The chosen site on the cysteine desulfuration protein SufE, from Gammaproteobacteria, posed a problem of mixed chemistry. Aromatic and aliphatic side chains on its helices lay among acidic and basic groups, so a binder had to cover the nonpolar surface while leaving the charges either paired or in water. The binder was a nanobody, edited by a script, and each variant was compared with the baseline, the best design up to that point. Nothing was measured at the bench: all structures and outcomes were computed.

Target sequence: MALPTTTDIVEDLEFLDDWEQRYQYIIDLGKQLPSLEPELKRDEFKVRGCQSSVWLISETLADKRMHFRVDSDAVIVQGLLALVLAAYDNKTASEITSFDIDEYFTQLDLERHISPTRGNGLRAIVATIQQQAQQQLAAS

Starting nanobody: QVQLVESGGGLVQPGGRLRLSCAASGFTDRIILMQWYRQSPGTERELVAAIMSLNDKPDYGDSVKGRFTISRDNAKTTVYLEMNSLKPEDTATYYCSALGFLGDYWGRGTQVTVSS

A model of the two together, with the target as the first chain:
Amino acid sequence: MALPTTTDIVEDLEFLDDWEQRYQYIIDLGKQLPSLEPELKRDEFKVRGCQSSVWLISETLADKRMHFRVDSDAVIVQGLLALVLAAYDNKTASEITSFDIDEYFTQLDLERHISPTRGNGLRAIVATIQQQAQQQLAAS
Amino acid sequence: QVQLVESGGGLVQPGGRLRLSCAASGFTDRIILMQWYRQSPGTERELVAAIMSLNDKPDYGDSVKGRFTISRDNAKTTVYLEMNSLKPEDTATYYCSALGFLGDYWGRGTQVTVSS
């Protein structure tokens, strides 16, 4: 099953009363992400600025939507990747660069309840995707 | 501070079994899940298994599914990894890890060597 929409994720988390349940929801979302084959876990695909290993591979589809394959060696980071991909996967580069990711994270109330290290990693992932979307726009 | 101490590693023949233990103490944080990782020299560390504190739901890395079992005792202070049908490629340092609200916690590791 495809990831929920960002609207669905915000609504689901709003109904959960405590952060143990919210962490469980986020971790469960991460389990829906396909694993990367070991051959693809190469340094060229690693996201810089994350303490855990995070791999991200982008491709542009025939209809100009960007598709992302991601993985991490940390279970919570797999969940954070799923939150980000709900916003960005299978979107055009223009849609990615125009999406208000800060408002989405505010609606999730996420940064108040994750460690600074997890927050920094999340921002590094977002910055990497934004850079790739900008490069795609410049190339077209 | 949360402290994690692994035990149960050792040398075992291919096809053998081992049971690793991770004793957790010093709970100054709430623990969301407990995990086992492994790492061989020159490789990225690999998630082996995880168990959620809320519901004891396990999860496994693809390379160990069907051979390894993660569990906890009823007091929720010790996490186990039962390793069956061990292969030479399972040779690694195995680390216990805890994901907390405030931080991530790691044990010092225990060596597992699978060799004939």

Residues are numbered sequentially along each chain, without an antibody scheme. In the starting model, the nanobody's framework formed salt bridges from Glu44 and Arg45 to the target's Lys46 and Asp73, respectively, while its Leu33, Leu47 and Leu99 covered the target's Val75 and Ile76. Its third binding loop, CDR3, held the target's Arg118 through the backbone of Gly100 and the carboxylate of Asp104.

The first edit, p.Met52Asn in CDR2, was predicted to diminish binding. Methionine had rested against the target's Gln24 and Ile27, and with asparagine the nanobody could not be placed reliably. A shorter side chain may have failed to reach that helix, although no trustworthy contacts were available to confirm this.

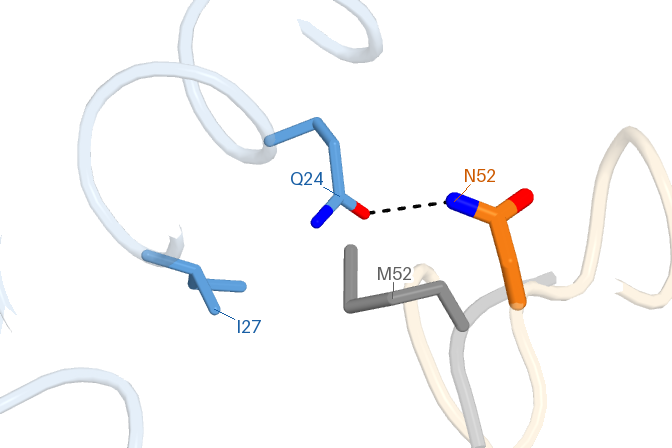
The p.Met52Asn edit, with the old side chain in gray, the new one in orange and the target's Gln24 and Ile27 in blue. Dashes in these pictures mark polar contacts in a single prediction; only those that persist from model to model count as bonds in the text.

Also in CDR2, p.Asp59Ser left predicted binding essentially unchanged and was not kept. Aspartate had only grazed the target's Lys31, and serine did the same. Opposite charges in such loose contact apparently contributed little.

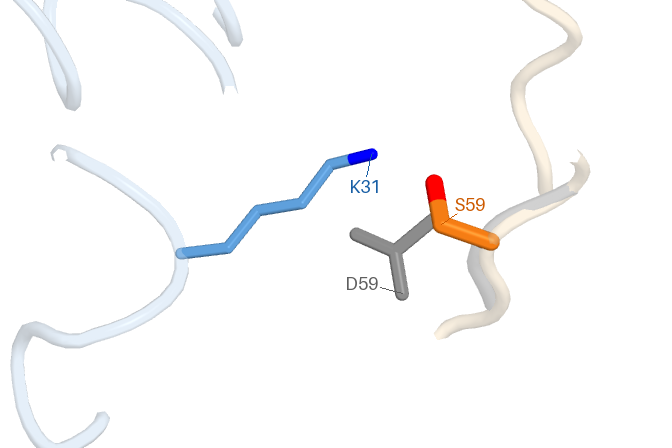
The p.Asp59Ser edit beside the target's Lys31.

A variant combining p.Ile32Asp in CDR1 with p.Asp59Lys underperformed in silico. The binder's Ile32 had lain against the target's Tyr23, and the variant yielded no dependable binding geometry. A carboxylate would be costly to bury against that ring, and a lysine might repel the target's Lys31, but the two effects could not be separated.

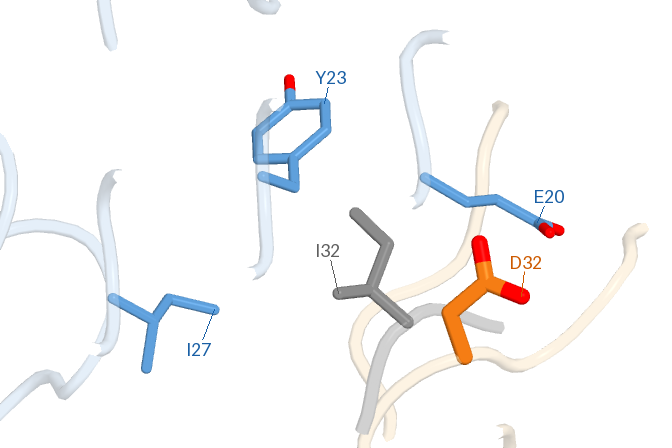
The p.Ile32Asp edit, superimposed on the baseline pose, near the target's Glu20, Tyr23 and Ile27.

Together, p.Asp59Asn and the CDR3 edit p.Gly100Arg were predicted to diminish binding. The complex was again too uncertain for its contacts to be read. Glycine's backbone had hydrogen-bonded to the target's Arg118, where a second arginine could bring crowding and repulsion. Because binder position 59 had tolerated serine, the glycine edit was the likelier cause, though unproven.

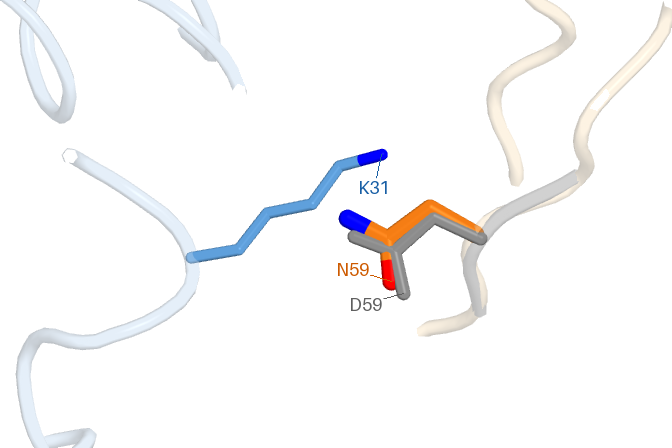
The p.Asp59Asn edit, overlaid on the baseline pose, with the target's Lys31.

With p.Phe101Arg and p.Gly103Asp in CDR3, the nanobody outperformed the starting design in silico and became the baseline. Phenylalanine had leaned on the target's Trp19, Glu20 and Tyr23. Arginine stayed against Trp19, made backbone hydrogen bonds to the target's Tyr23 and Arg118, and bonded to the backbone of its Arg112. In CDR1, Arg30 and Ile32 also gained contact with the target's Trp19. Binder residue 103 merely brushed Arg118 before and after, so the contacts pointed toward position 101, although neither edit was tested alone.

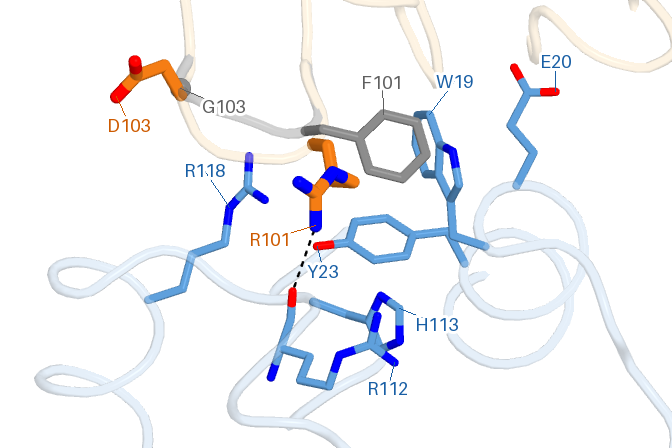
The p.Phe101Arg and p.Gly103Asp edits among the target's Trp19, Glu20, Tyr23, Arg112, His113 and Arg118.

The single CDR2 edit p.Ala50Phe was predicted to boost binding greatly and was carried forward. Alanine had made no lasting contact, whereas the phenyl ring reached the target's Ile27, Lys31 and Val75. Two branched aliphatic side chains and the methylene stretch of a lysine make a suitable bed for an aromatic ring. The gain probably came from filling unused space and shielding this surface from water.

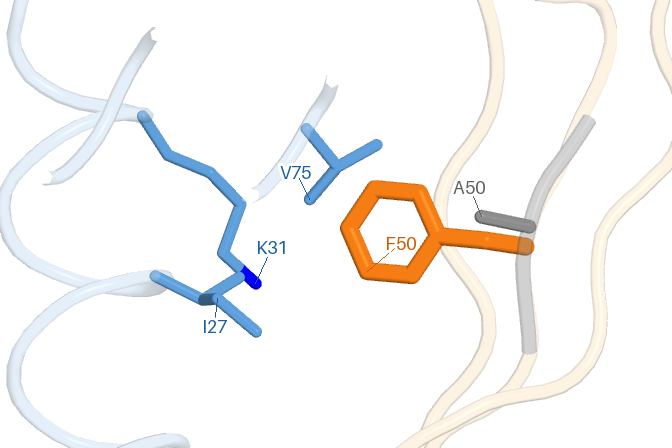
The p.Ala50Phe edit with the target's Ile27, Lys31 and Val75.

Pairing p.Asp29Thr in CDR1 with p.Arg101Gly gave a variant that underperformed by a wide margin in silico. Threonine gave up a faint contact with the target's Trp19, and glycine retained only a trace of contact with its Tyr23. The binder also lost the Gly100 hydrogen bond to the target's Arg118 and a salt bridge from Arg30 to the target's Asp18. Its Leu102 moved from the target's Ser115 to Tyr23, Ile76 and His113, suggesting that consecutive glycines had let the loop rearrange.

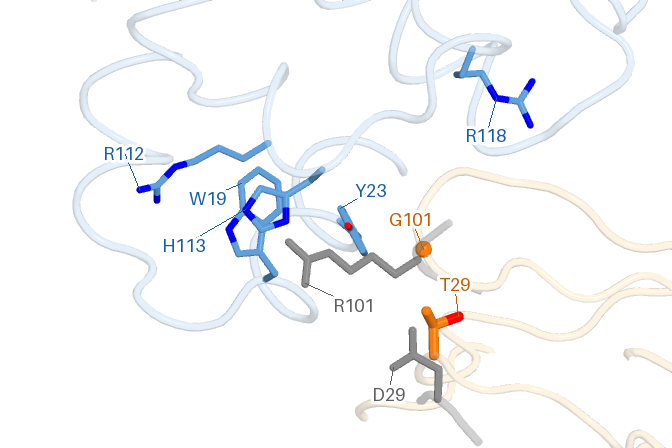
The p.Arg101Gly and p.Asp29Thr edits with the target's Trp19, Tyr23, Arg112, His113 and Arg118.

On its own, p.Arg101Ser was predicted to diminish binding. Serine preserved the backbone hydrogen bond to the target's Arg118 but none of arginine's contacts with Trp19, Tyr23 or Arg112, and the binder's Arg30 again parted from the target's Asp18. This isolated a role for the side chain at position 101, plausibly one that required length.

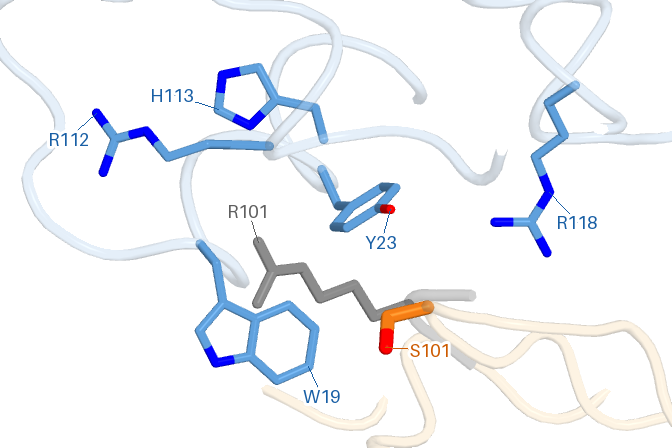
The p.Arg101Ser edit near the target's Trp19, Tyr23, Arg112, His113 and Arg118.

The variant carrying p.Ile31Arg in CDR1 and p.Asp104Tyr in CDR3 underperformed severely in silico. No credible docking arrangement emerged. The binder's Ile31 had scarcely met the target's Glu20, whereas Asp104 had formed a salt bridge with the target's Arg118. Replacing that charged partner with a bulky neutral ring was the readier explanation, though the new arginine could also have contributed.

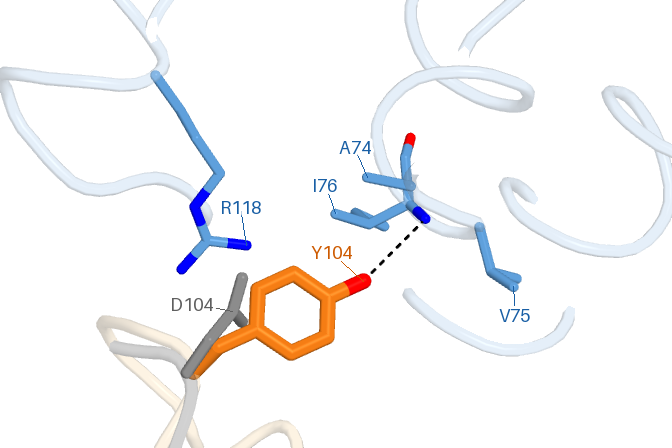
The p.Asp104Tyr edit with the target's Ala74, Val75, Ile76 and Arg118.

Predicted binding held steady with p.Met52Gln and the CDR3 edit p.Leu99Asp, and neither was adopted. Glutamine exchanged methionine's packing against the target's Gln24 and Ile27 for a hydrogen bond to its Asp28, while aspartate, like leucine, lay against the target's Ile76. Glutamine is longer than the asparagine tried earlier, so reach may have mattered more than polarity at position 52, although the baseline had since changed.

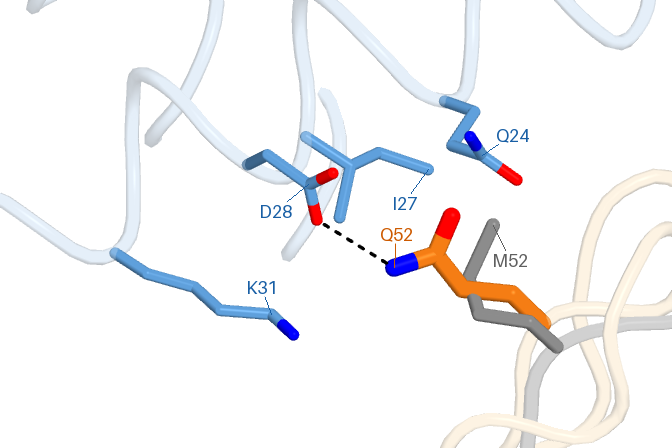
The p.Met52Gln edit alongside the target's Gln24, Ile27, Asp28 and Lys31.

Introducing p.Gln35Val in CDR1 with p.Gly100Tyr was predicted to diminish binding sharply. Valine settled against the target's Val75, which glutamine had hardly reached, but tyrosine found no stable partner and forfeited the backbone hydrogen bond to the target's Arg118. The binder's Arg30 also lost its salt bridge to the target's Asp18. New hydrogen bonds from its Tyr37 and Ser53 evidently did not compensate.

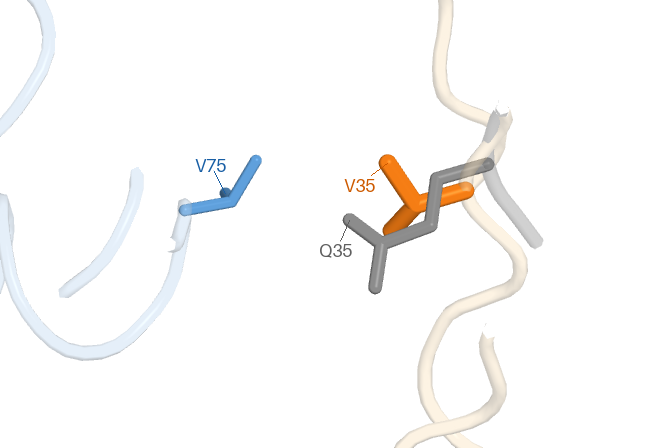
The p.Gln35Val edit next to the target's Val75.

The lone edit p.Asp29Phe underperformed in silico. Aspartate had skimmed the target's Trp19, and phenylalanine made no persistent contact despite the prospect of pairing two aromatic rings. So small a change in contacts did not explain the loss.

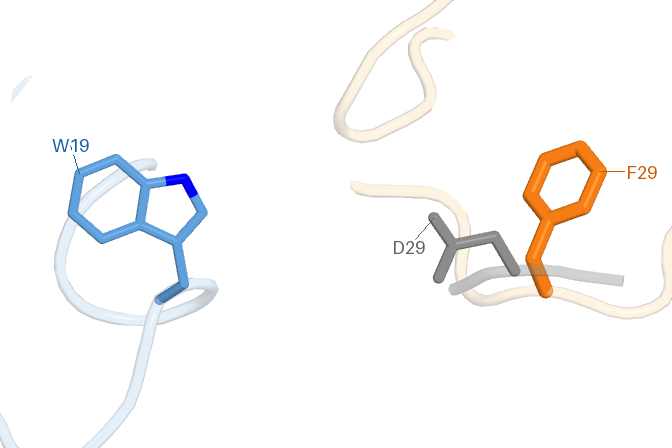
The p.Asp29Phe edit and the target's Trp19.

Combining p.Leu54Thr in CDR2 with p.Gly100Gln was predicted to diminish binding. Leucine had rested on the target's Gln21, whereas threonine only approached its Glu20. Glutamine lost the backbone bond to the target's Arg118, and the binder's neighboring Arg101 slipped off the target's Trp19. Each replacement of Gly100 had accompanied a decline, consistent with a loop shape that needed glycine, but each had come with a second edit.

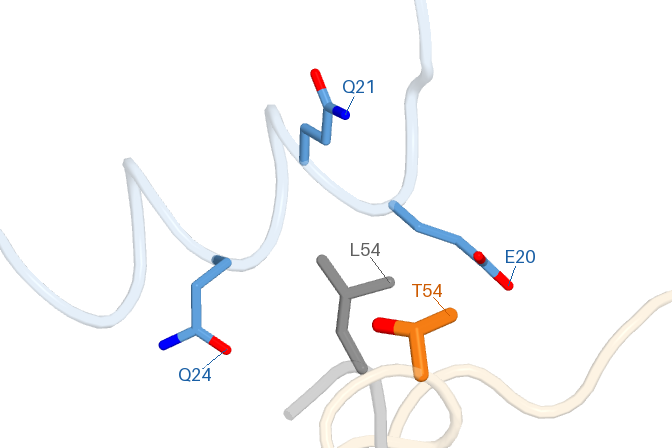
The p.Leu54Thr edit near the target's Glu20, Gln21 and Gln24.

A CDR3 variant with p.Arg101Glu and p.Leu102Gly underperformed the baseline in silico. Glutamate kept contact with the target's Trp19 and the backbone bond to its Arg118, but no longer engaged its Tyr23 or Arg112. Glycine largely released the target's Ser115. A carboxylate cannot donate a hydrogen bond to a backbone carbonyl as arginine can, and added loop flexibility may have been a further cost.

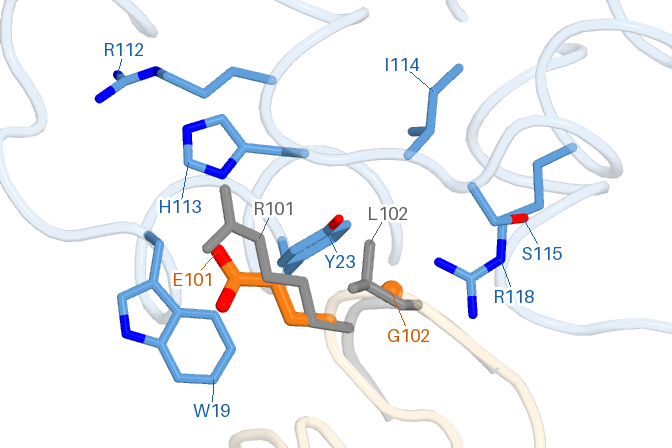
The p.Arg101Glu and p.Leu102Gly edits amid target residues including Trp19, Tyr23, Arg112, Ser115 and Arg118.

The edits p.Asp59Tyr and p.Asp103Glu roughly matched the baseline in silico and were set aside. By this stage the binder's Asp59 formed a salt bridge with the target's Lys31. Tyrosine still lay along that lysine and hydrogen-bonded to the target's Gln24 and Asp28, apparently an even trade. Either acid at binder position 103 stayed at the fringe of the target's Arg118.

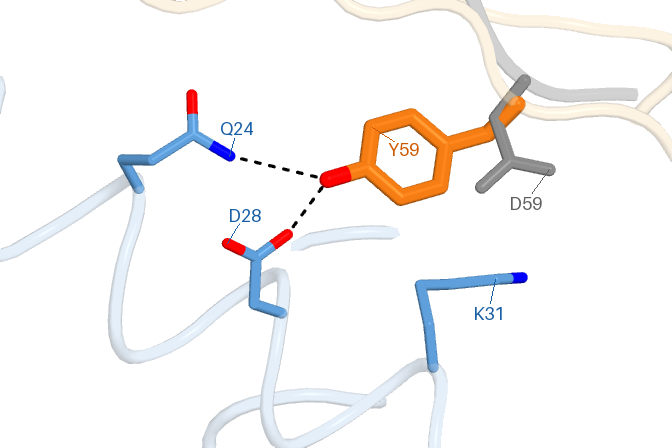
The p.Asp59Tyr edit with the target's Gln24, Asp28 and Lys31.

For p.Leu102Ala, no appreciable change in binding was predicted, and the baseline stood. Leucine's packing against the target's Ser115 gave way to glancing contacts with Ser115 and Arg118, while the binder's Arg101 gained a hydrogen bond to the target's His113. Leucine's bulk therefore seemed dispensable.

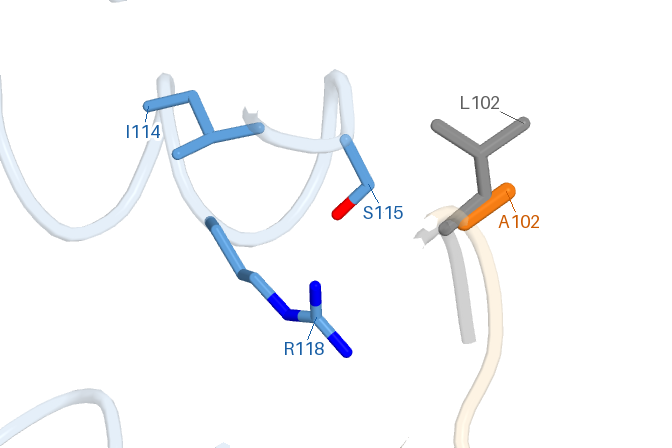
The p.Leu102Ala edit beside the target's Ile114, Ser115 and Arg118.

When p.Leu102Ile was joined by p.Asp104Asn, the variant underperformed in silico. Isoleucine touched the target only lightly, and asparagine reduced the salt bridge with the target's Arg118 to a hydrogen bond. The binder's Arg101 also lost its bonds to the target's Tyr23 and Arg112. Since position 102 had tolerated alanine, the missing charge was the likelier cause, although a branched isoleucine might itself have disturbed the loop.

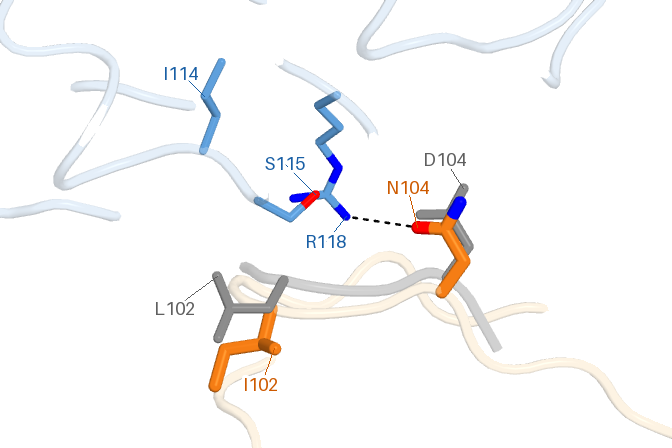
The p.Leu102Ile and p.Asp104Asn edits with the target's Ile114, Ser115 and Arg118.

The combination of p.Asn55Ser in CDR2 and p.Arg101Met was predicted to boost binding, and both edits were retained. Asparagine had been marginally in contact with the target's Gln24, whereas serine hydrogen-bonded to its Glu20 through both backbone and side chain. The binder's Met52 and Ser53 closed on the same glutamate. Methionine at position 101 made only light contacts, with the target's Tyr23, Arg112 to Ser115 and Arg118, and the binder's Arg30 lost its salt bridges to the target's Asp18 and Glu20. The gathering of hydrogen bonds around Glu20 plausibly outweighed these losses, but neither edit could be credited separately.

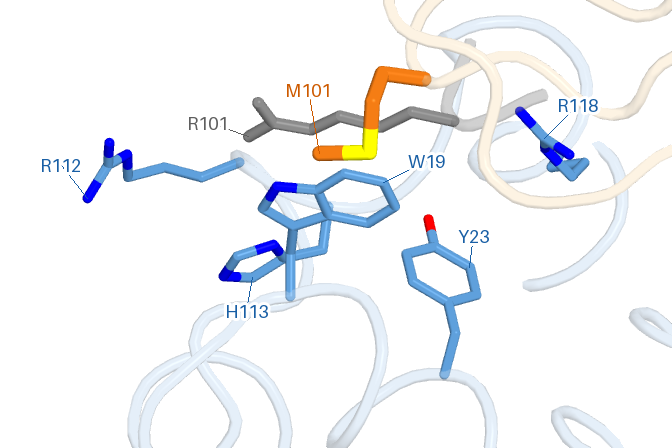
The p.Arg101Met edit among the target's Trp19, Tyr23, Arg112, His113 and Arg118.

This last variant was the best overall. It carried p.Ala50Phe, p.Asn55Ser, p.Phe101Met and p.Gly103Asp relative to the starting nanobody, which it far outperformed in silico, and its interface was modelled with confidence.

Final nanobody: QVQLVESGGGLVQPGGRLRLSCAASGFTDRIILMQWYRQSPGTERELVAFIMSLSDKPDYGDSVKGRFTISRDNAKTTVYLEMNSLKPEDTATYYCSALGMLDDYWGRGTQVTVSS

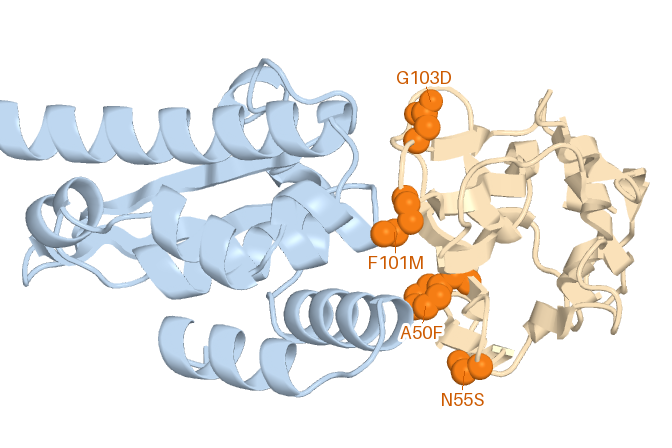
The whole final complex, with the target in pale blue, the binder in pale orange and side chains that differ from the start as orange spheres.

The predictions favored a binder that covered SufE's nonpolar patch and supplied partners for the charges around it. The clearest preference was for an aromatic ring at binder position 50, against the target's Ile27 and Val75. The binder's Leu47 and Leu99 extended that cover over Val75 and Ile76, and its Ile32 lay against the target's Trp19 and Tyr23. The target's Arg118 was best served by glycine at binder position 100 and a carboxylate at 104, and its Glu20 by the backbone of binder residues 53 to 55 with a small hydroxyl side chain at 55. These polar preferences were inferred from paired edits. The framework salt bridges from Glu44 and Arg45 remained in the final model but were never tested.

Long side chains were favored at binder position 52 (methionine, or possibly glutamine) and at 101 (arginine or methionine), while positions 59, 102 and 103 allowed some latitude. The predictions argued against short residues at 52 or 101 and phenylalanine at 29. Less directly, they also disfavored acids at 32 or 101, a bulky replacement for Gly100, and loss of the negative charge at 104.